Study Notes: Fitting a Nanobody to the RuvC Endonuclease

The target is the crossover junction endodeoxyribonuclease RuvC from bacteria, an enzyme that cuts four-way DNA junctions. The site sets a mixed chemical problem. The target's strand residues L27 to R34 offer backbone groups for hydrogen bonding, its helix residues G51, Q54, V55, T58 and H59 form a patch with both polar and greasy parts, and its loop from L132 to K137 carries the positive charges of R134 and K137. A binder has to satisfy all three at once.

Target sequence: MIILGIDPGSVITGYGVITKQGRHCKLIECGAIRTKSGQALPDRLKQIYDGLCQVIDTHKPEQVAIESMFAGRYPKAALTLGHARGVALLAVANRDLPVSEYAPREVKMAVVGVGAASKEQVQYMVRAILKLPRVPKPADAADAVAIALCHTQRTLGRI
Starting binder sequence: EVQLQASGGGLVQAGGSLRLSCAASGRISDDYEMAWFRQAPGKEREFVTAIRLSDGSTSYTDSVKGRFTISRDNAKNTVYLEMNSLKPEDTAVYYCATVENGYGVITRFAAAYEYWGQGTQVTVSS

Predicted starting complex, target first:
């Protein structure tokens, strides 16, 4: 089973593609889709959309996991992130792929075993679980892989 | 920050050869992938080839396999593209690019690359 994890961001959007066969997870590819900081928001969103479409069309994931959003105390920051997340969801929806959403605490609990884990602890555990020589870079890529790993541990089936 | 300078383009007759160079002015560690992309007029930028610096593994798009060779001179922070048996279809602006993190397969997605050089024009006449 091929799973795509997405860590949305308006400047950098992380992606992680893993396989799960039985109890074994293997990294296929991870990285980040980057936008040019001087470009207008619509052009940056198009770059994120097009990049995610390329990832999906290349790896043919069967399931997608994305980090959920909480409407927090900082509406402007949430709005900015919401643009990138909406574009990511659209790319997935246009391929009729099932999407599962996971809260940051859920991802931390699944990957580290502690809901209050630091980002560095999550990234270290991504390396350890997948038996990689080093922590994936950029951090957005490692975070996207963590979201995909969380999905593998949260009972698949329909979501 | 990494700055990349691509050079070596020019006009050549079909069947000819060219060698492109991409010099990096910033520090590039073994954690990087270095790639060549090309863009013909009116078309999207497409992947040509890449090399992963950590283990020397390479990837080539099918249309150039057997004709193009990517190589690196680590002492000079320079990547080369040897282009042989050139065809008119190879006419494009060639860009070098690099990104830190090459775990898994070598990425072929232009959007994933962090640093880009200025292009160098390659024109293959029939």
């Amino acid at each position: 089973m091929i799973i795509l994890g997405i860590d949305p961001g308006s400047v950098i959007t992380g992606y992680g593609v893993i396989t799960k066969q039985g109890r074994h997870c293997k990294l296929i590819e991870c990285g980040a889709i980057r936008t040019k900081s001087g470009q207008a928001l619509p052009d940056r969103l198009k770059q994120i959309y097009d990049g995610l479409c390329q990832v999906i069309d290349t790896h043919k994931p069967e399931q997608v996991a994305i980090e959920s959003m909480f409407a927090g105390r900082y509406p402007k920051a949430a709005l900015t992130l919401g643009h990138a997340r909406g574009v990511a969801l659209l790319a997935v929806a246009n391929r009729d792929l099932p999407v599962s959403e996971y809260a940051p605490r859920e991802v931390k609990m699944a990957v580290v075993g502690v809901g209050a884990a630091s980002k560095e602890q999550v990234q270290y555990m991504v390396r350890a679980i997948l038996k990689l020589p080093r922590v994936p870079k950029p951090a957005d890529a490692a975070d996207a892989v963590a979201i995909a790993l969380c999905h593998t541990q949260r009972t698949l089936g329909r979501i | 920050e990494v700055q990349l300078q691509a050079s070596g383009g020019g006009l050549v007759q079909a069947g000819g050869s060219l060698r492109l160079s991409c010099a990096a002015s910033g520090r590039i560690s073994d954690d990087y992938e270095m790639a060549w992309f090309r863009q013909a007029p009116g078309k999207e930028r497409e992947f040509v080839t890449a090399i992963r610096l950590s283990d020397g593994s390479t990837s080539y798009t099918d249309s150039v396999k057997g004709r193009f060779t990517i190589s690196r001179d680590n002492a000079k922070n320079t990547v080369y593209l040897e282009m042989n048996s050139l065809k008119p279809e190879d006419t494009a602006v060639y860009y070098c690019a690099t990104v830190e993190n090459g775990y898994g397969v070598i990425t072929r997605f232009a959007a994933a690359y962090e640093y880009w050089g200025q292009g160098t024009q390659v024109t293959v006449s029939s």

The binder is a nanobody, numbered straight along its chain. In the starting design, D31 in CDR1 pairs with target R134, while CDR3 supplies the rest: E100 pairs with K137, Y103 lies against the 133–136 loop, F109 covers Q54, V55 and T58, and E114 pairs with R34. Nothing here has been tested at the bench: the structures and every effect on binding are model predictions.

Problem: Three CDR3 replacements are made together in the starting design, G104F, T107R and E114D. Do they make it a weaker binder of the target?

Solution: Yes, weaker, by prediction. G104 had only slight contact with L27, I28 and E29, T107 hydrogen-bonded to E29, and E114 paired with R34. The model settles on no placement for any of the new side chains. Phenylalanine's bulk in place of glycine may be hard to fit, but the three changes cannot be separated. The working design stays as it was.

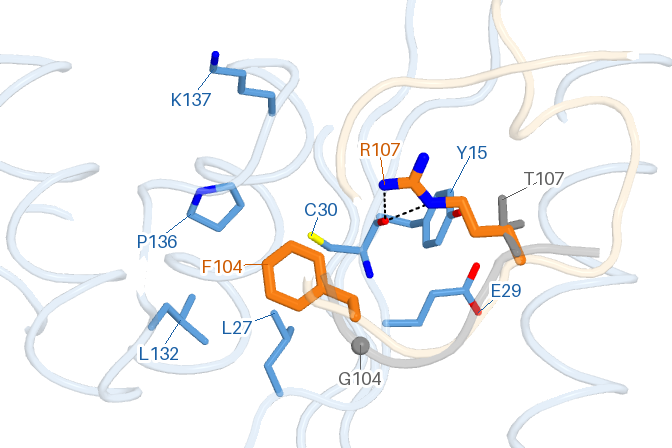
Close-up of G104F and T107R, old side chains gray, new ones orange and target residues blue, including L27, E29 and K137. Only one of the repeated predictions is pictured each time, with dashes for its possible hydrogen bonds; the text counts only contacts that most of the models share.

Problem: How is the favourability of binding affected by D31Y in CDR1 with V99Q and A112Y in CDR3?

Solution: It is predicted to go down. D31 gave a salt bridge to R134, and A112 a hydrogen bond from its backbone to R34; V99 only brushed R34. None of the replacements has a reliable modelled position. Tyrosine has no negative charge to offer R134, which may contribute. The starting design is kept.

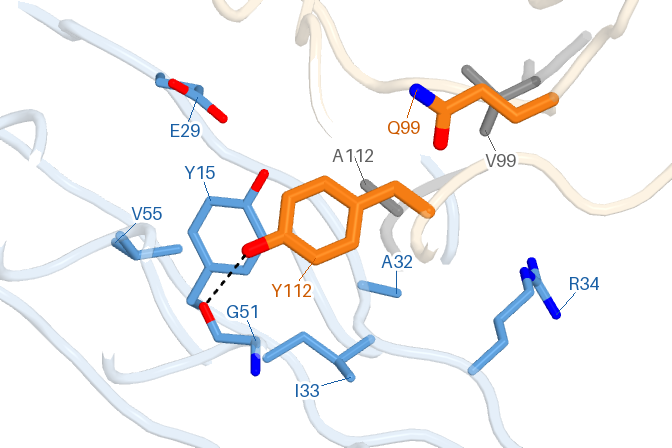
Close-up of A112Y and V99Q, with target residues including Y15, I33 and R34.

Problem: Is it correct to say that the variant with D31E (CDR1), N101H and F109Q (both CDR3) outperforms the working design?

Solution: Incorrect; it is predicted to underperform. D31E keeps the negative charge that faced R134, N101 had only light contact with C30, G31 and K137, and F109 lay over Q54, V55 and T58. The new side chains are all left without a dependable pose, so the contacts do not explain the loss. The working design is unchanged.

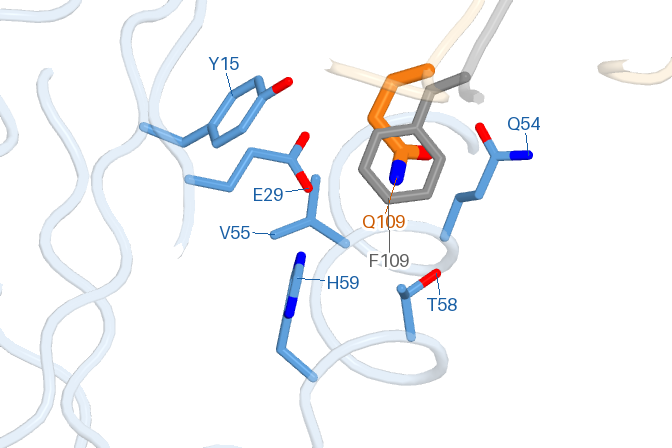
Close-up of F109Q, with target residues including Q54, V55, T58 and H59.

Problem: Are F109T and A111V, both in CDR3, tolerated without loss of affinity?

Solution: Yes, and predicted affinity improves by a large margin. T109 hydrogen-bonds to E29 and H59, adds a backbone hydrogen bond to E29, and still touches Q54 and V55. V111 gives up A111's backbone pairing with R34, but rests on I33 and G51 and bonds through its backbone to Q54. D31 loses its contact with R134. A small polar side chain probably suits the E29–H59 pair better than an aromatic ring, though the two changes share the credit. Both are carried forward.

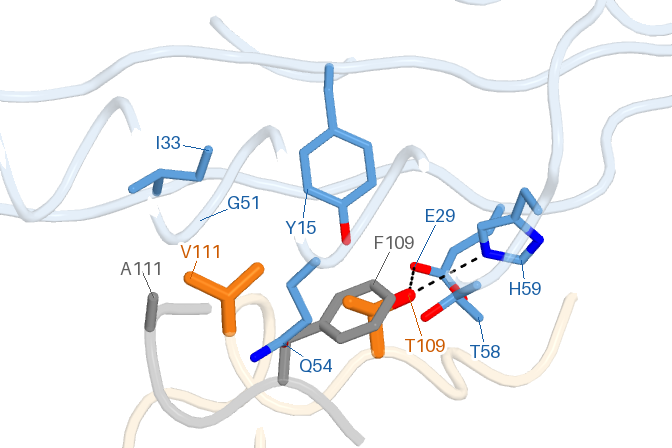
Close-up of F109T and A111V, with target residues including E29, I33, Q54 and H59.

Problem: Does the CDR3 set G104T, V105A and A110F make the new working design a weaker binder?

Solution: Yes, much weaker, by prediction. V105 had rested on L27 and I28; A105 keeps only I28. F110 gains a fuller contact with Q54, and T104 merely grazes L132 where G104 grazed P133. The smaller alanine probably gives up some greasy contact, but its share of the loss is unknown. The set is dropped.

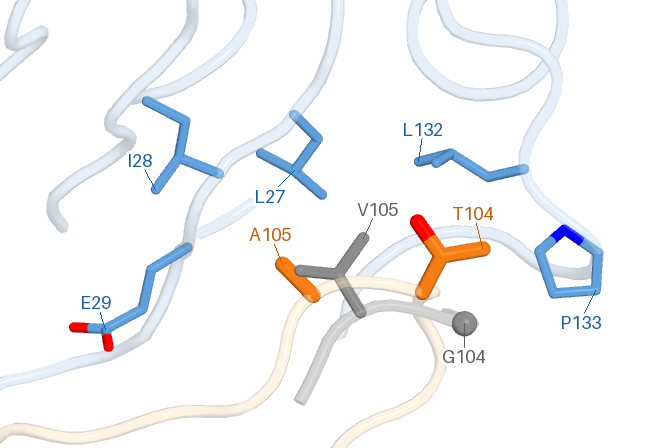
Close-up of V105A and G104T, with target residues including L27, I28 and L132.

Problem: How is the favourability of binding affected by G104M and A112Y in CDR3?

Solution: It is predicted to go down sharply. A112 sat against the target's Y15, and G104 just reached P133; neither larger side chain finds a settled place in the model. Added bulk at two tight positions is a plausible cause, but the pair cannot be split. Neither replacement is kept.

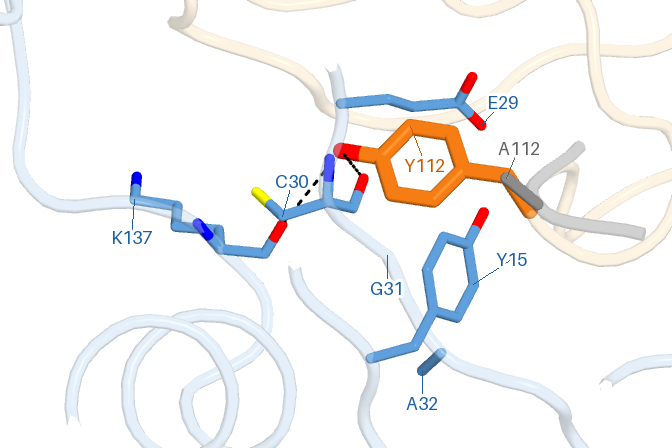
Close-up of A112Y, with target residues including Y15, C30 and A32.

Problem: Is it correct to say that the variant with T109G, A110S and V111A, three neighbours in CDR3, outperforms the working design?

Solution: Incorrect; it is predicted to fall far behind. T109 had bonded to E29 and H59, and V111 had rested on I33 and G51, while A110 only skimmed Q54. All three new residues lack a trustworthy pose. Glycine has no side chain with which to replace threonine's hydrogen bonds, a likely part of the loss. The working design keeps T109 and V111.

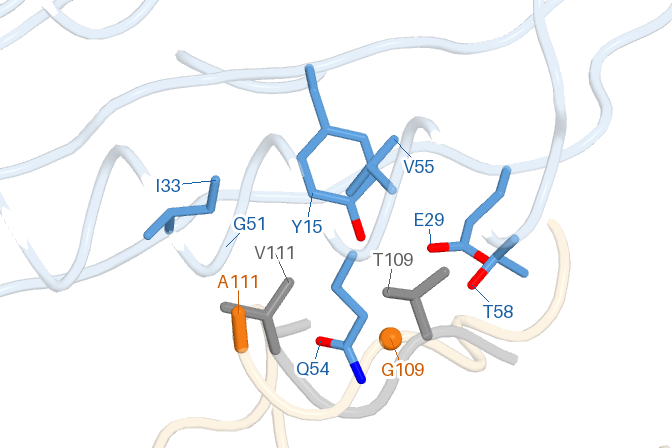
Close-up of V111A and T109G, with target residues including E29, I33, Q54 and H59's neighbour T58.

Problem: Are G102D, T107I and E114A, all in CDR3, tolerated without loss of affinity?

Solution: Yes, and predicted affinity improves. G102 had little contact with P133 and R134; D102 now forms a salt bridge with R134. I107 keeps T107's contact with E29. A114 loses E114's hold on R34, and V105 lets go of I28. The new opposite-charge pair at R134 may well help, although three changes arrived together. All three join the working design.

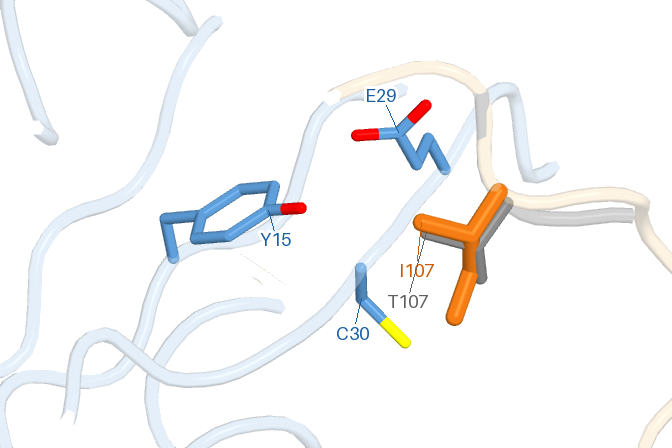
Close-up of T107I, with target residues Y15, E29 and C30.

Problem: Does the CDR3 set V105M, T109F and A112S make the working design a weaker binder?

Solution: Yes, much weaker, by prediction. V105 rested on L27, T109 bonded to E29 and H59, and A112 sat against Y15. The model is unsure where any replacement goes. Phenylalanine cannot form threonine's side-chain hydrogen bonds, which probably matters, but the other two changes may share the blame. The working design stands.

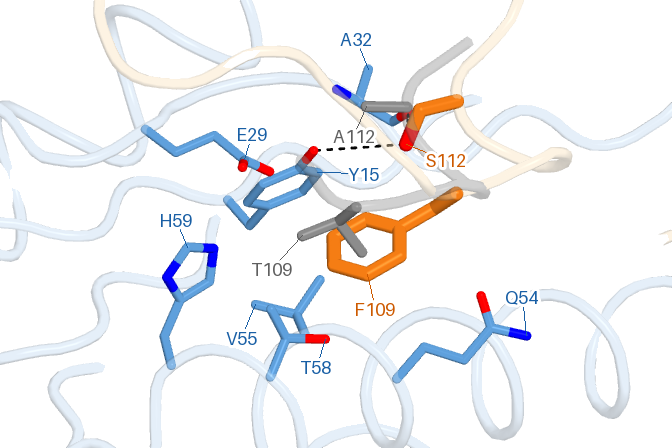
Close-up of T109F and A112S, with target residues including Y15, E29, Q54 and H59.

Problem: How is the favourability of binding affected by E33N in CDR1 with Y103V and A110P in CDR3?

Solution: It is predicted to go up by a large margin. Y103 had touched L27, C30 and P136 and hydrogen-bonded to the backbone of C30. V103 gives up that bond, keeps those three neighbours and adds L132. P110 gains a firmer contact with Q54. Position 33 has no steady target contact before or after. Elsewhere, D31 regains R134 and pairs with K137, and N101 bonds to the backbone of C30. A compact greasy side chain appears to suit the L27–L132 pocket, but no single change can claim the gain. All three are carried forward.

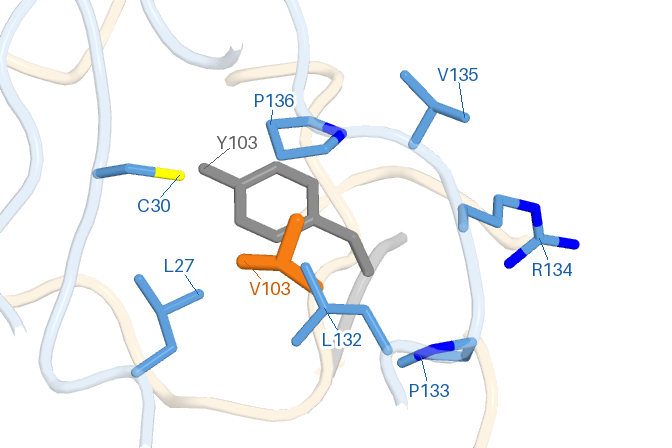
Close-up of Y103V, with target residues including L27, C30, L132 and P136.

Problem: Is it correct to say that the variant with E100Q, N101F and P110T, all in CDR3, outperforms the working design?

Solution: Incorrect; it is predicted to be far worse. E100 had a salt bridge to K137, and Q100 has no steady contact. F101 still touches K137 but loses N101's hydrogen bonds to the backbones of C30 and K137. T110 actually gains hydrogen bonds to Q54. Removing the negative charge opposite K137 is a likely cost. The set is dropped.

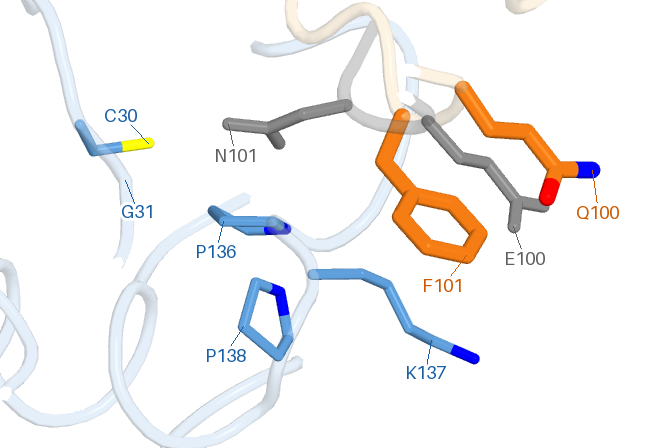
Close-up of N101F and E100Q, with target residues including C30, G31 and K137.

Problem: Are R108N, T109Q and V111M, all in CDR3, tolerated without loss of affinity?

Solution: No; much affinity is predicted to be lost. R108's backbone bond to E29 disappears. Q109 bonds to T58 but no longer to E29 or H59, and M111 has only faint contact where V111 rested on I33 and G51 and bonded to Q54. Glutamine is polar too, so its greater size may be what disturbs the fit. The working design is retained.

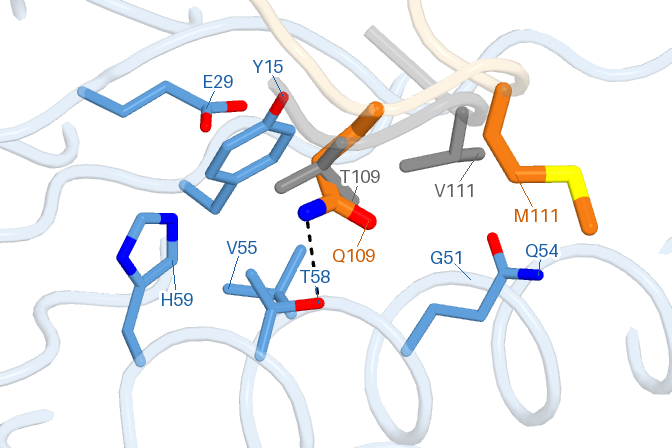
Close-up of T109Q and V111M, with target residues including E29, G51, Q54 and H59.

Problem: Does the CDR3 set V103H, A112M and A114V make the working design a weaker binder?

Solution: Yes, much weaker, by prediction. H103 gains a hydrogen bond to the backbone of K137 but loses L27 and L132. M112 reaches Y15 and G31 while the backbone bond to R34 goes, V114 loses R34, and D31 lets go of both R134 and K137. Polar histidine is probably a poorer match than valine for the leucines. Nothing is carried forward.

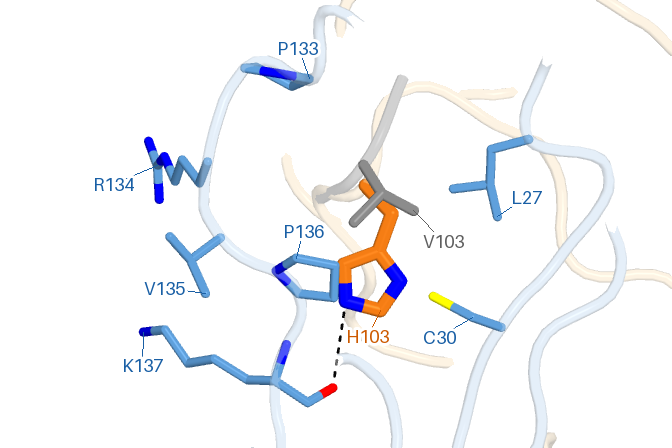
Close-up of V103H, with target residues including L27, C30, P136 and K137.

Problem: How is the favourability of binding affected by D102G and V103Y in CDR3?

Solution: It is predicted to go down sharply. G102 loses the salt bridge to R134. Y103 keeps all of V103's neighbours and even adds a hydrogen bond to the backbone of C30, yet D31 loses its pairing with K137 and N101 its bond to C30. The missing charge at 102 is a likely factor, though not an isolated one. D102 and V103 remain.

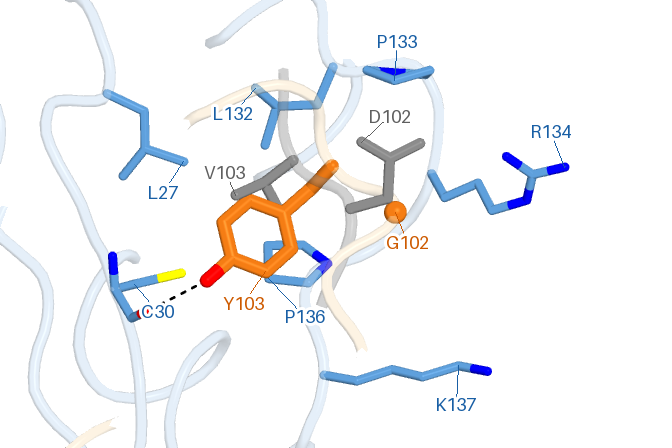
Close-up of V103Y and D102G, with target residues including L27, C30, R134 and K137.

Problem: Is it correct to say that the variant with G104Y, Y113I and A114Q, all in CDR3, outperforms the working design?

Solution: Incorrect; it is predicted to be far worse. Y104 does gain contact with P133 and a hydrogen bond to R134. Against that, Q114 loses R34, I113 loses a faint touch on the same residue, and E100 loses K137 altogether. The lost charge pair at K137 may outweigh the new bond. The working design is unchanged.

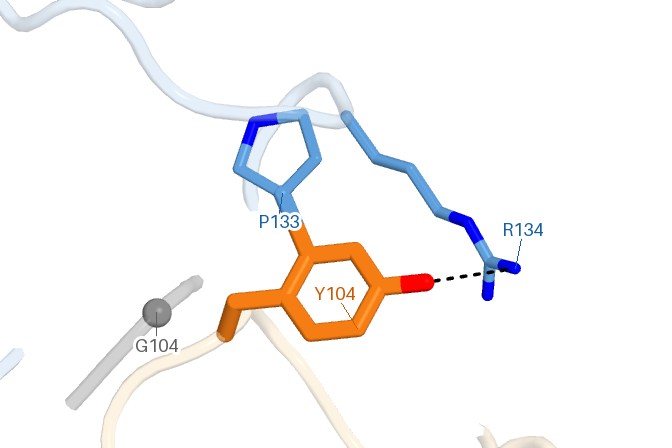
Close-up of G104Y, with target residues P133 and R134.

Problem: Are V103I and R108I, both in CDR3, tolerated without loss of affinity?

Solution: Yes, with predicted affinity about the same. I103 stays on L27, C30 and P136, trading L132 for E29. I108 keeps the backbone bond to E29 and adds contact with T58 and H59, while V105 loses L27. Isoleucine is as greasy as valine and only slightly larger, which fits the small effect at 103. With no gain, the working design keeps V103 and R108.

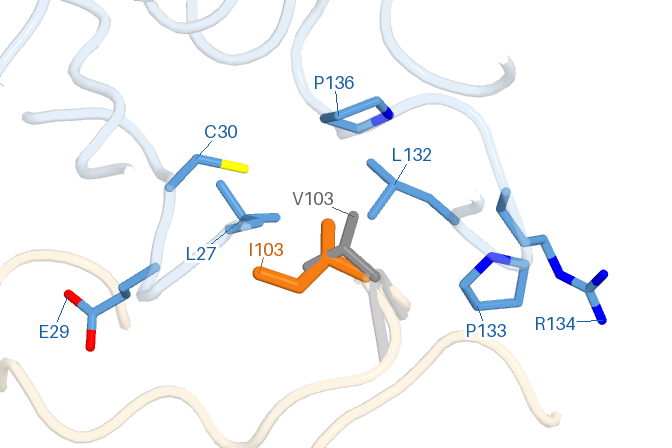
Close-up of V103I, with target residues including L27, E29, C30 and P136.

Problem: Does the CDR3 set E100Y, V103Y and I106T make the working design a weaker binder?

Solution: Yes, much weaker, by prediction. Y100 still touches K137 but cannot keep the salt bridge. Y103 again bonds to the backbone of C30 but loses L132, and D31 loses R134 and K137. Position 106 has only faint contact either way. The loss of negative charge at 100 is a probable contributor. The set is dropped.

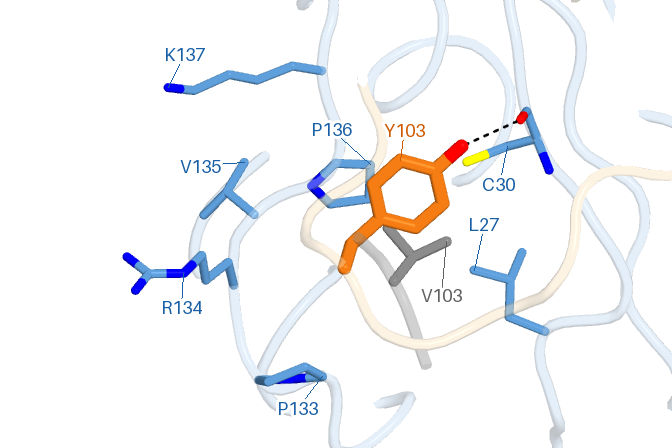
Close-up of V103Y, with target residues including L27, C30, P136 and K137.

The best design overall is therefore the one that gained E33N, Y103V and A110P on top of F109T, A111V, G102D, T107I and E114A. It is predicted to bind far better than the starting design.

Final binder sequence: EVQLQASGGGLVQAGGSLRLSCAASGRISDDYNMAWFRQAPGKEREFVTAIRLSDGSTSYTDSVKGRFTISRDNAKNTVYLEMNSLKPEDTAVYYCATVENDVGVIIRTPVAYAYWGQGTQVTVSS

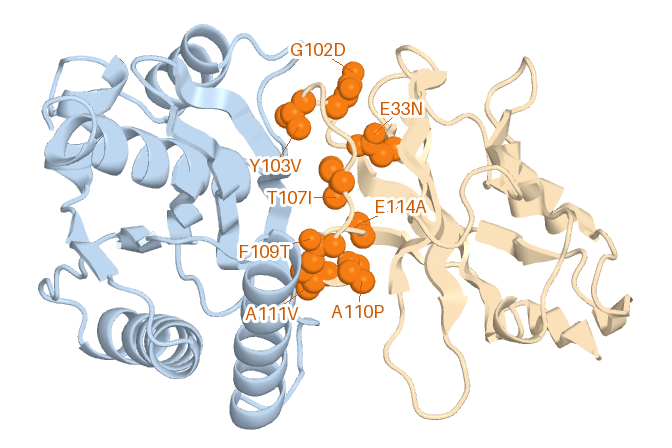
The whole final complex, target pale blue and binder pale orange, with the side chains that differ from the start as orange spheres.

What does this target want from a binder? The predictions favor negative charge facing its basic loop: D31 and E100 toward K137, and D102 toward R134. At 103 they favor a compact greasy side chain against L27, C30 and P136; valine and isoleucine look equivalent, while tyrosine and histidine appear only in weaker variants, despite the hydrogen bonds they gain. At 109 they favor threonine, small and able to bond to E29 and H59; glycine, glutamine and phenylalanine all accompany losses. Valine at 111 suits I33 and G51 better than alanine or methionine seems to, and proline at 110 sits well on Q54. Alanine at 112 and glycine at 104 are best left small, since every replacement tried there comes with a loss. An acid facing R34 from position 114 seems dispensable, as alanine there is part of the best design. Most of these changes were made in company, so each lesson is a lean, not a proof. The broader caution is that one added hydrogen bond rarely makes up, in these predictions, for a disturbed charge pair or a poorer fit elsewhere.